The target was a GIY-YIG nuclease family protein from a Gammaproteobacteria bacterium.

Target sequence: MDAGTVANTVNWGVHAFYVLSMEADWNDEPGVYIFAGIQADALWHAYYVGSTESFKARLQDHEHWLPACRLGASHVHALVVPLQAEREQIEQELIATYRPYLNTQPGWSAPVSTE

Starting nanobody, numbered sequentially along the chain: QVQLVESGGGLVQAGDSLRLSCAASGRTFGSLFIGWFRQALGKEREFVAVIEWNGDFTYYTDSVKGRFTISRDNAKNTVYLQMNSLKPEDTAVYYCARFVPLTSLDGSYLDDNTYWGQGTQVTVSS

Predicted structure:
Amino acid sequence: MDAGTVANTVNWGVHAFYVLSMEADWNDEPGVYIFAGIQADALWHAYYVGSTESFKARLQDHEHWLPACRLGASHVHALVVPLQAEREQIEQELIATYRPYLNTQPGWSAPVSTE
Amino acid sequence: QVQLVESGGGLVQAGDSLRLSCAASGRTFGSLFIGWFRQALGKEREFVAVIEWNGDFTYYTDSVKGRFTISRDNAKNTVYLQMNSLKPEDTAVYYCARFVPLTSLDGSYLDDNTYWGQGTQVTVSS
């Protein structure tokens, strides 16, 4: 273990997400992603949570990225989650917990039921 | 062990400029955030500005936007806060900090990995 290196992760709930930029060289891995930014309280705030079978495919031109940036997003936080049921569960947990603005707009619906 | 040393504070008049420096020694700041906080007499410490050490991100609290600029010199392990158009309400002890921002539901924006400098006084007279 390299004591001089600090991992660039942040916990959302119990899950450690890597802090990346939208311009990262995204690969074909499946997972959960968060459009996030730091506000005046010096904390990360979530503006959108999503899941995908492929970061590379989904994040290339995401319709919520520019709206998230107008709200304050600056980074994409990502967690690889190979199993579909697990990434959908994590997505639902984070939306319920953090209530990102773009996931609570009229017309948005979760990919998995929230009943 | 990480040490942070602030310098550049002083007594100035409203409208003047100052540049604060935060020099780091010990372990380097990899993919971390370095920020400036300030604490006025009788008030809680408040966030001023942050810079991403290995990225292009900066962020400023509203009261300093357009007047303050945060920058870095990675070769010197130093972060700067250029403060222009200073106002009496900018009077405070200014601290630099190395930290990992937490999420909004963690109850605190600082954790055990936060390292603080000793602070430098900035006093702006009217």

All structures and outcomes here were predicted computationally, and none was tested by experiment.

The first mutant changed the binder's Leu32 to Pro in CDR1, where the leucine had no stable contact with the target. The edit was predicted to boost binding, and this mutant became the working design. Pro32 rested against target Asn8, and its ring may also have steadied the loop by restricting the backbone.

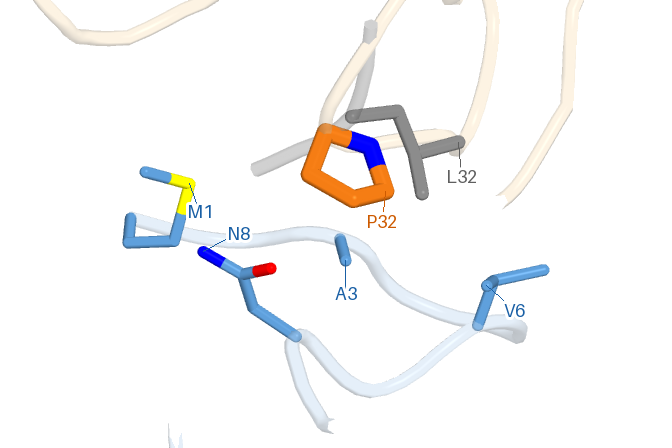
Leu32 to Pro near target Val6 and Asn8, with the old side chain gray, the new one orange and target residues blue. The close-ups each come from a single predicted structure, whose polar contacts are dashed; a bond that most other predictions lack is treated as absent in the text.

Next came Glu52 to Met in CDR2, replacing a hydrogen-bond partner of target His75. The predicted effect was strongly negative, and the edit was dropped. The complex could not be modelled reliably. Methionine has similar reach but no carboxylate, which suggested that the polar link to the histidine mattered.

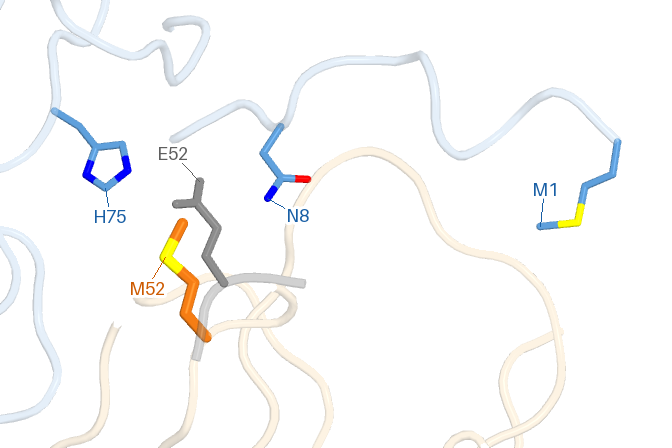
Glu52 to Met, with target Asn8 and His75.

Tyr59 to Asn altered a CDR2 residue that lay against target Gln39 and Ala40 and hydrogen-bonded to the Ala40 backbone. Predicted binding was essentially unchanged, and Tyr59 stayed. Asn59 bonded to the backbone of target Ile38 instead, while binder Pro32 gained contact with target Val6 and binder Pro101 lost contact with target Trp44. These gains and losses may have balanced.

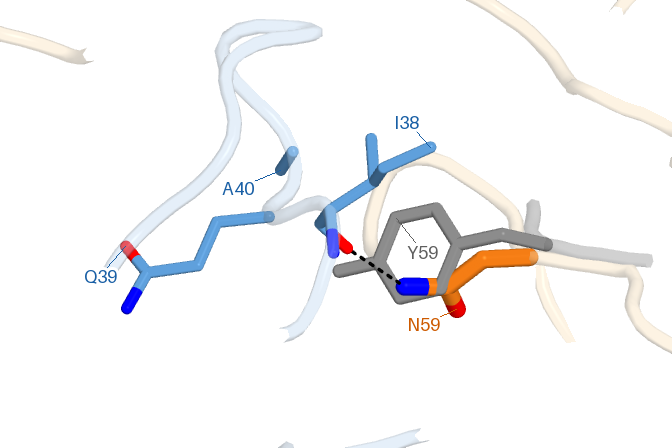
Tyr59 to Asn, with target Ile38, Gln39 and Ala40.

Asn54 to Pro changed a CDR2 residue with no consistent target contact. This mutant was a much poorer predicted binder and was set aside. Pro54 made no lasting contact either, and binder Glu52 gained packing against target His75, so the contacts did not explain the loss. Proline may have strained the turn.

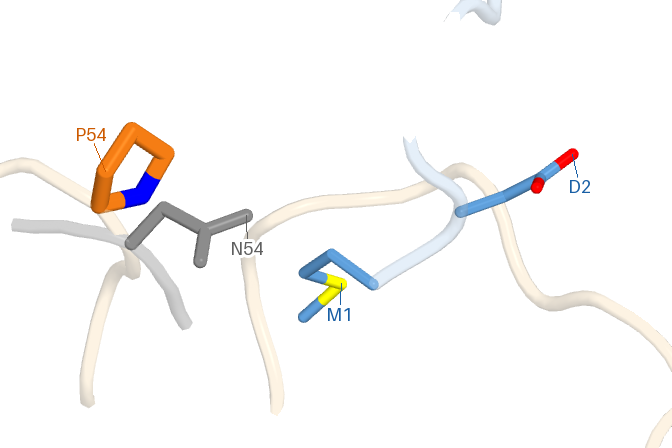
Asn54 to Pro, with target Met1 and Asp2.

One mutant combined Phe57 to Trp in CDR2 with Pro101 to Phe in CDR3. Phe57 had sat against target Ile38, Ser74 and His75, and Pro101 against target Ile38 and Trp44. The pair was predicted to diminish binding sharply, and neither edit was kept. No trustworthy binding arrangement emerged. Two larger side chains may have crowded the surface around Ile38, but their effects could not be separated.

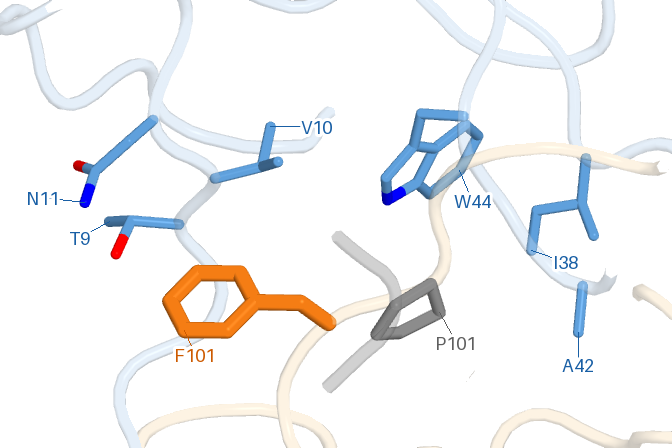
Pro101 to Phe, with the mutant overlaid on the earlier design's pose, near target Val10, Ile38 and Trp44.

Phe57 to Ile then changed that same partner of target Ile38, Ser74 and His75 on its own. The predicted effect was heavily negative, so Phe57 remained. The binder's placement became uncertain. Isoleucine is also hydrophobic, but its branched shape probably could not replace a flat ring spanning three target residues.

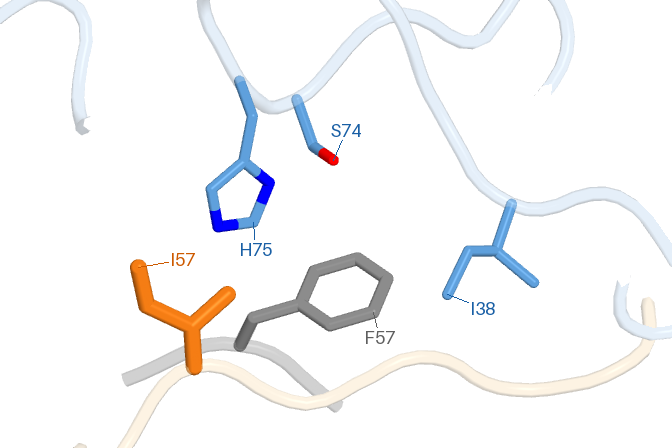
Phe57 to Ile, with target Ile38, Ser74 and His75.

Pro32 to Tyr replaced the CDR1 proline that touched target Asn8. The result was a far poorer predicted binder, and the proline was retained. Tyr32 found no stable partner, just as the original leucine had found none. The position seemed to suit a compact, rigid residue better than a large one.

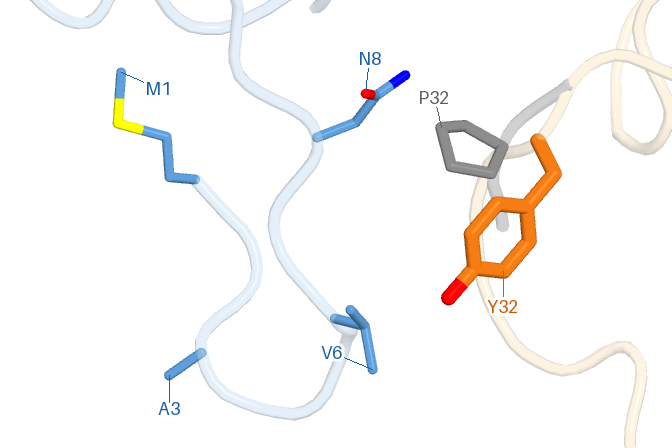
Pro32 to Tyr, with target Val6 and Asn8.

In CDR3, Leu102 to Trp changed a residue whose backbone hydrogen-bonded to that of target Trp44. It was predicted to diminish binding greatly and was not adopted. The backbone bond survived, leaving no explanation in the contacts. The bulky indole may have been hard to accommodate within the loop.

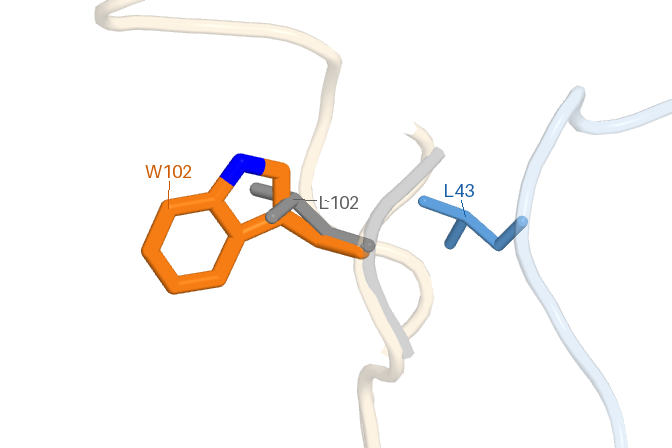
Leu102 to Trp, beside target Leu43.

Leu102 to Gln put a polar side chain on the same backbone partner of target Trp44. The predicted effect was neutral, and Leu102 stayed. Gln102 preserved the bond. Taken with the tryptophan result, this suggested that size mattered more than polarity here.

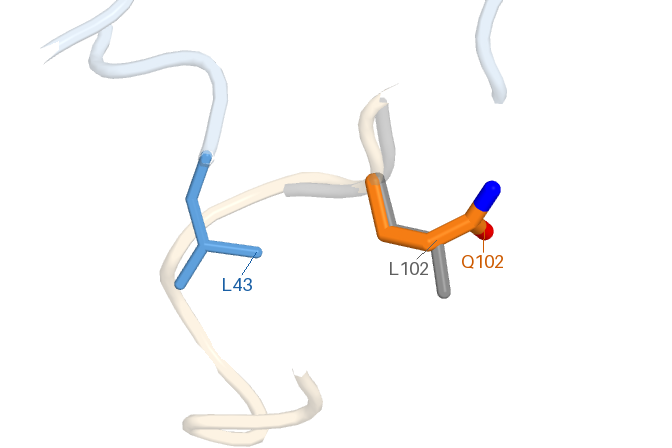
Leu102 to Gln, beside target Leu43.

Another mutant paired Phe57 to Ile with Arg98 to Lys. Phe57 had contacted target Ile38, Ser74 and His75, while Arg98, at the base of CDR3, had no regular target partner. It was a much poorer predicted binder and was discarded. No dependable complex was obtained. Ile57 alone had done the same, so the lysine offered no rescue and its own effect remained unknown.

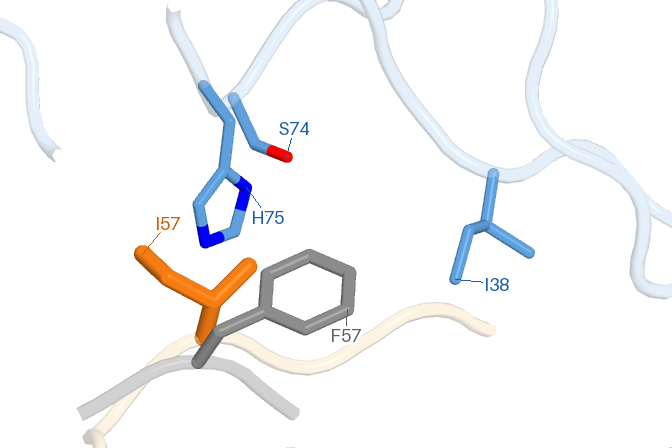
Phe57 to Ile in the double mutant, with target Ile38, Ser74 and His75.

Phe57 to Pro put a small aliphatic ring in place of the aromatic one lying on target Ile38, Ser74 and His75. The predicted effect was severely negative, and the working design stood. Again the binder could not be placed with confidence. Every mutant lacking Phe57 had fared this way, pointing to a close fit for the phenyl ring, although the tryptophan was never tested alone.

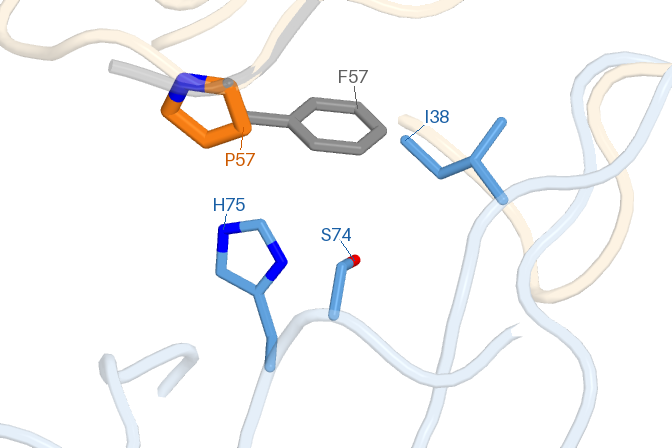
Phe57 to Pro, with the mutant overlaid on the earlier design's pose, near target Ile38, Ser74 and His75.

Ser31 to Asn in CDR1 was tried together with Val100 to Gln in CDR3. Ser31 had no persistent target contact, and Val100 touched target Val6. Together the edits were predicted to boost binding, and both entered the working design. Asn31 made no lasting contact, but Gln100 hydrogen-bonded to target Asn8 and Trp44 and lay against Val10. Binder Pro101 also picked up target Leu43. A long side chain whose amide can both donate and accept hydrogen bonds plausibly suited this spot, though no mutant isolated either edit.

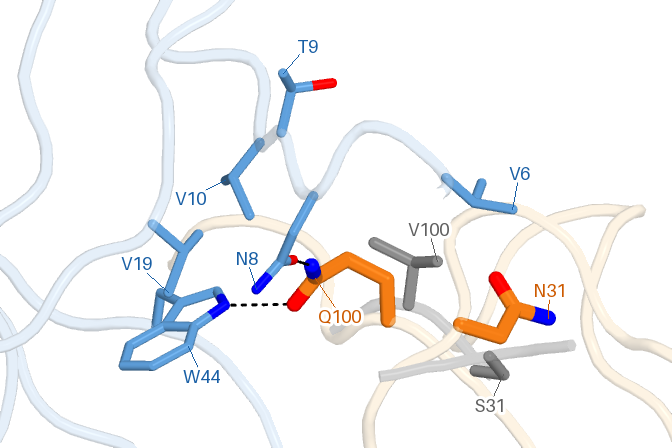
Val100 to Gln and Ser31 to Asn, with target Val6, Asn8, Val10 and Trp44.

Asp106 to Glu lengthened a CDR3 side chain that had no settled contact with the target. Predicted binding hardly moved, and Asp106 was kept. Glu106 only grazed target Asn11, probably too lightly to matter.

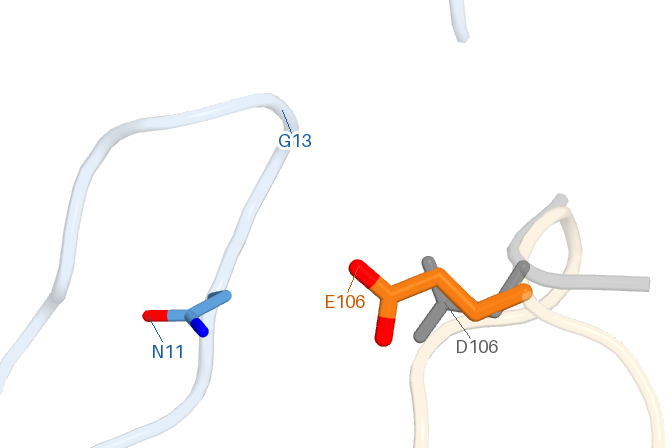
Asp106 to Glu, with target Asn11 and Gly13.

Thr103 to Pro changed the CDR3 residue resting on target Trp12. This mutant was a better predicted binder and became the working design. Pro103 contacted target Val10 and Tyr98 as well as Trp12. On either side, binder Pro101 gained a backbone hydrogen bond to target Trp44, and binder Ser104 gained contact with target Leu43. The nonpolar ring likely suited this hydrophobic patch while holding the loop in shape to pair with the target strand.

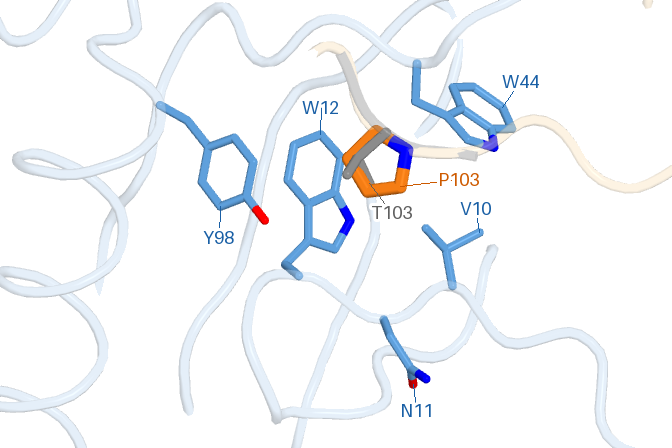
Thr103 to Pro, with target Val10, Trp12, Trp44 and Tyr98.

Ser104 to Pro altered the neighboring CDR3 residue, which touched target Leu43 and His45 and shared a backbone hydrogen bond with Trp44. The edit was predicted to diminish binding and was left out. Pro104 lost all three interactions and touched only target Tyr98. Proline has no backbone amide hydrogen to donate, which probably disrupted the strand pairing.

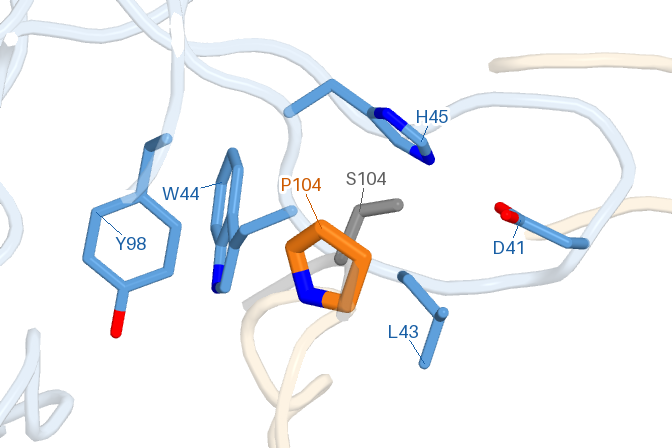
Ser104 to Pro, with target Leu43, Trp44, His45 and Tyr98.

Ser104 to Tyr enlarged the same partner of target Leu43, Trp44 and His45. The predicted effect was negligible, so Ser104 remained. Tyr104 kept the serine's interactions, lay against target Tyr98 and hydrogen-bonded to its backbone. Binder Asp106 also gained packing and a hydrogen bond with that tyrosine. Why these additions brought no benefit was unclear, but the backbone bond seemed to matter more than the side chain.

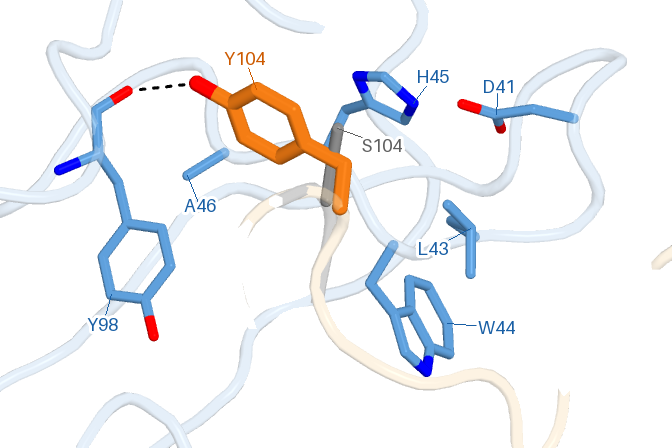
Ser104 to Tyr, with target Leu43, Trp44, His45 and Tyr98.

The best design carried Ser31 to Asn, Leu32 to Pro, Val100 to Gln and Thr103 to Pro. It was a far better predicted binder than the starting nanobody, and its interface was modelled with confidence.

Final sequence: QVQLVESGGGLVQAGDSLRLSCAASGRTFGNPFIGWFRQALGKEREFVAVIEWNGDFTYYTDSVKGRFTISRDNAKNTVYLQMNSLKPEDTAVYYCARFQPLPSLDGSYLDDNTYWGQGTQVTVSS

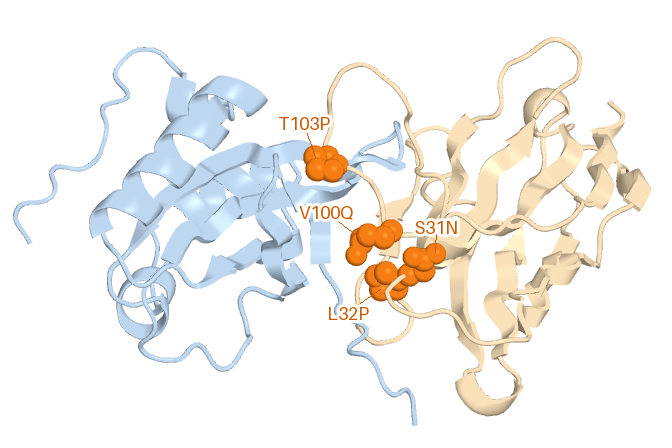
The final complex, with the target pale blue, the binder pale orange and side chains that differed from the start as orange spheres.

Overall, the predictions favored a CDR3 whose backbone paired with target Trp44 through binder positions 101, 102 and 104. Within that loop they favored proline at 103 against target Val10, Trp12 and Tyr98, a medium-sized side chain at 102 and a free backbone amide at 104. Glutamine at 100, introduced along with Asn31, supplied hydrogen bonds to target Asn8 and Trp44. Outside CDR3, they favored a compact proline at 32 beside target Asn8, a carboxylate at 52 for target His75, and phenylalanine at 57 across target Ile38, Ser74 and His75. Position 59 accepted either tyrosine or asparagine, each bonding to the target backbone.

Several untested binder residues completed the modelled interface: Phe33 on target Ile38 and Trp44, framework Phe37 and Phe47 around target Ala42, Leu105 on target Thr97 and Tyr98, Tyr109 on target Leu43, and Arg27 in a salt bridge with target Asp2. The predictions argued against replacing Glu52 or Phe57, against large aromatics at 32 or 102, and against proline at 54 or 104.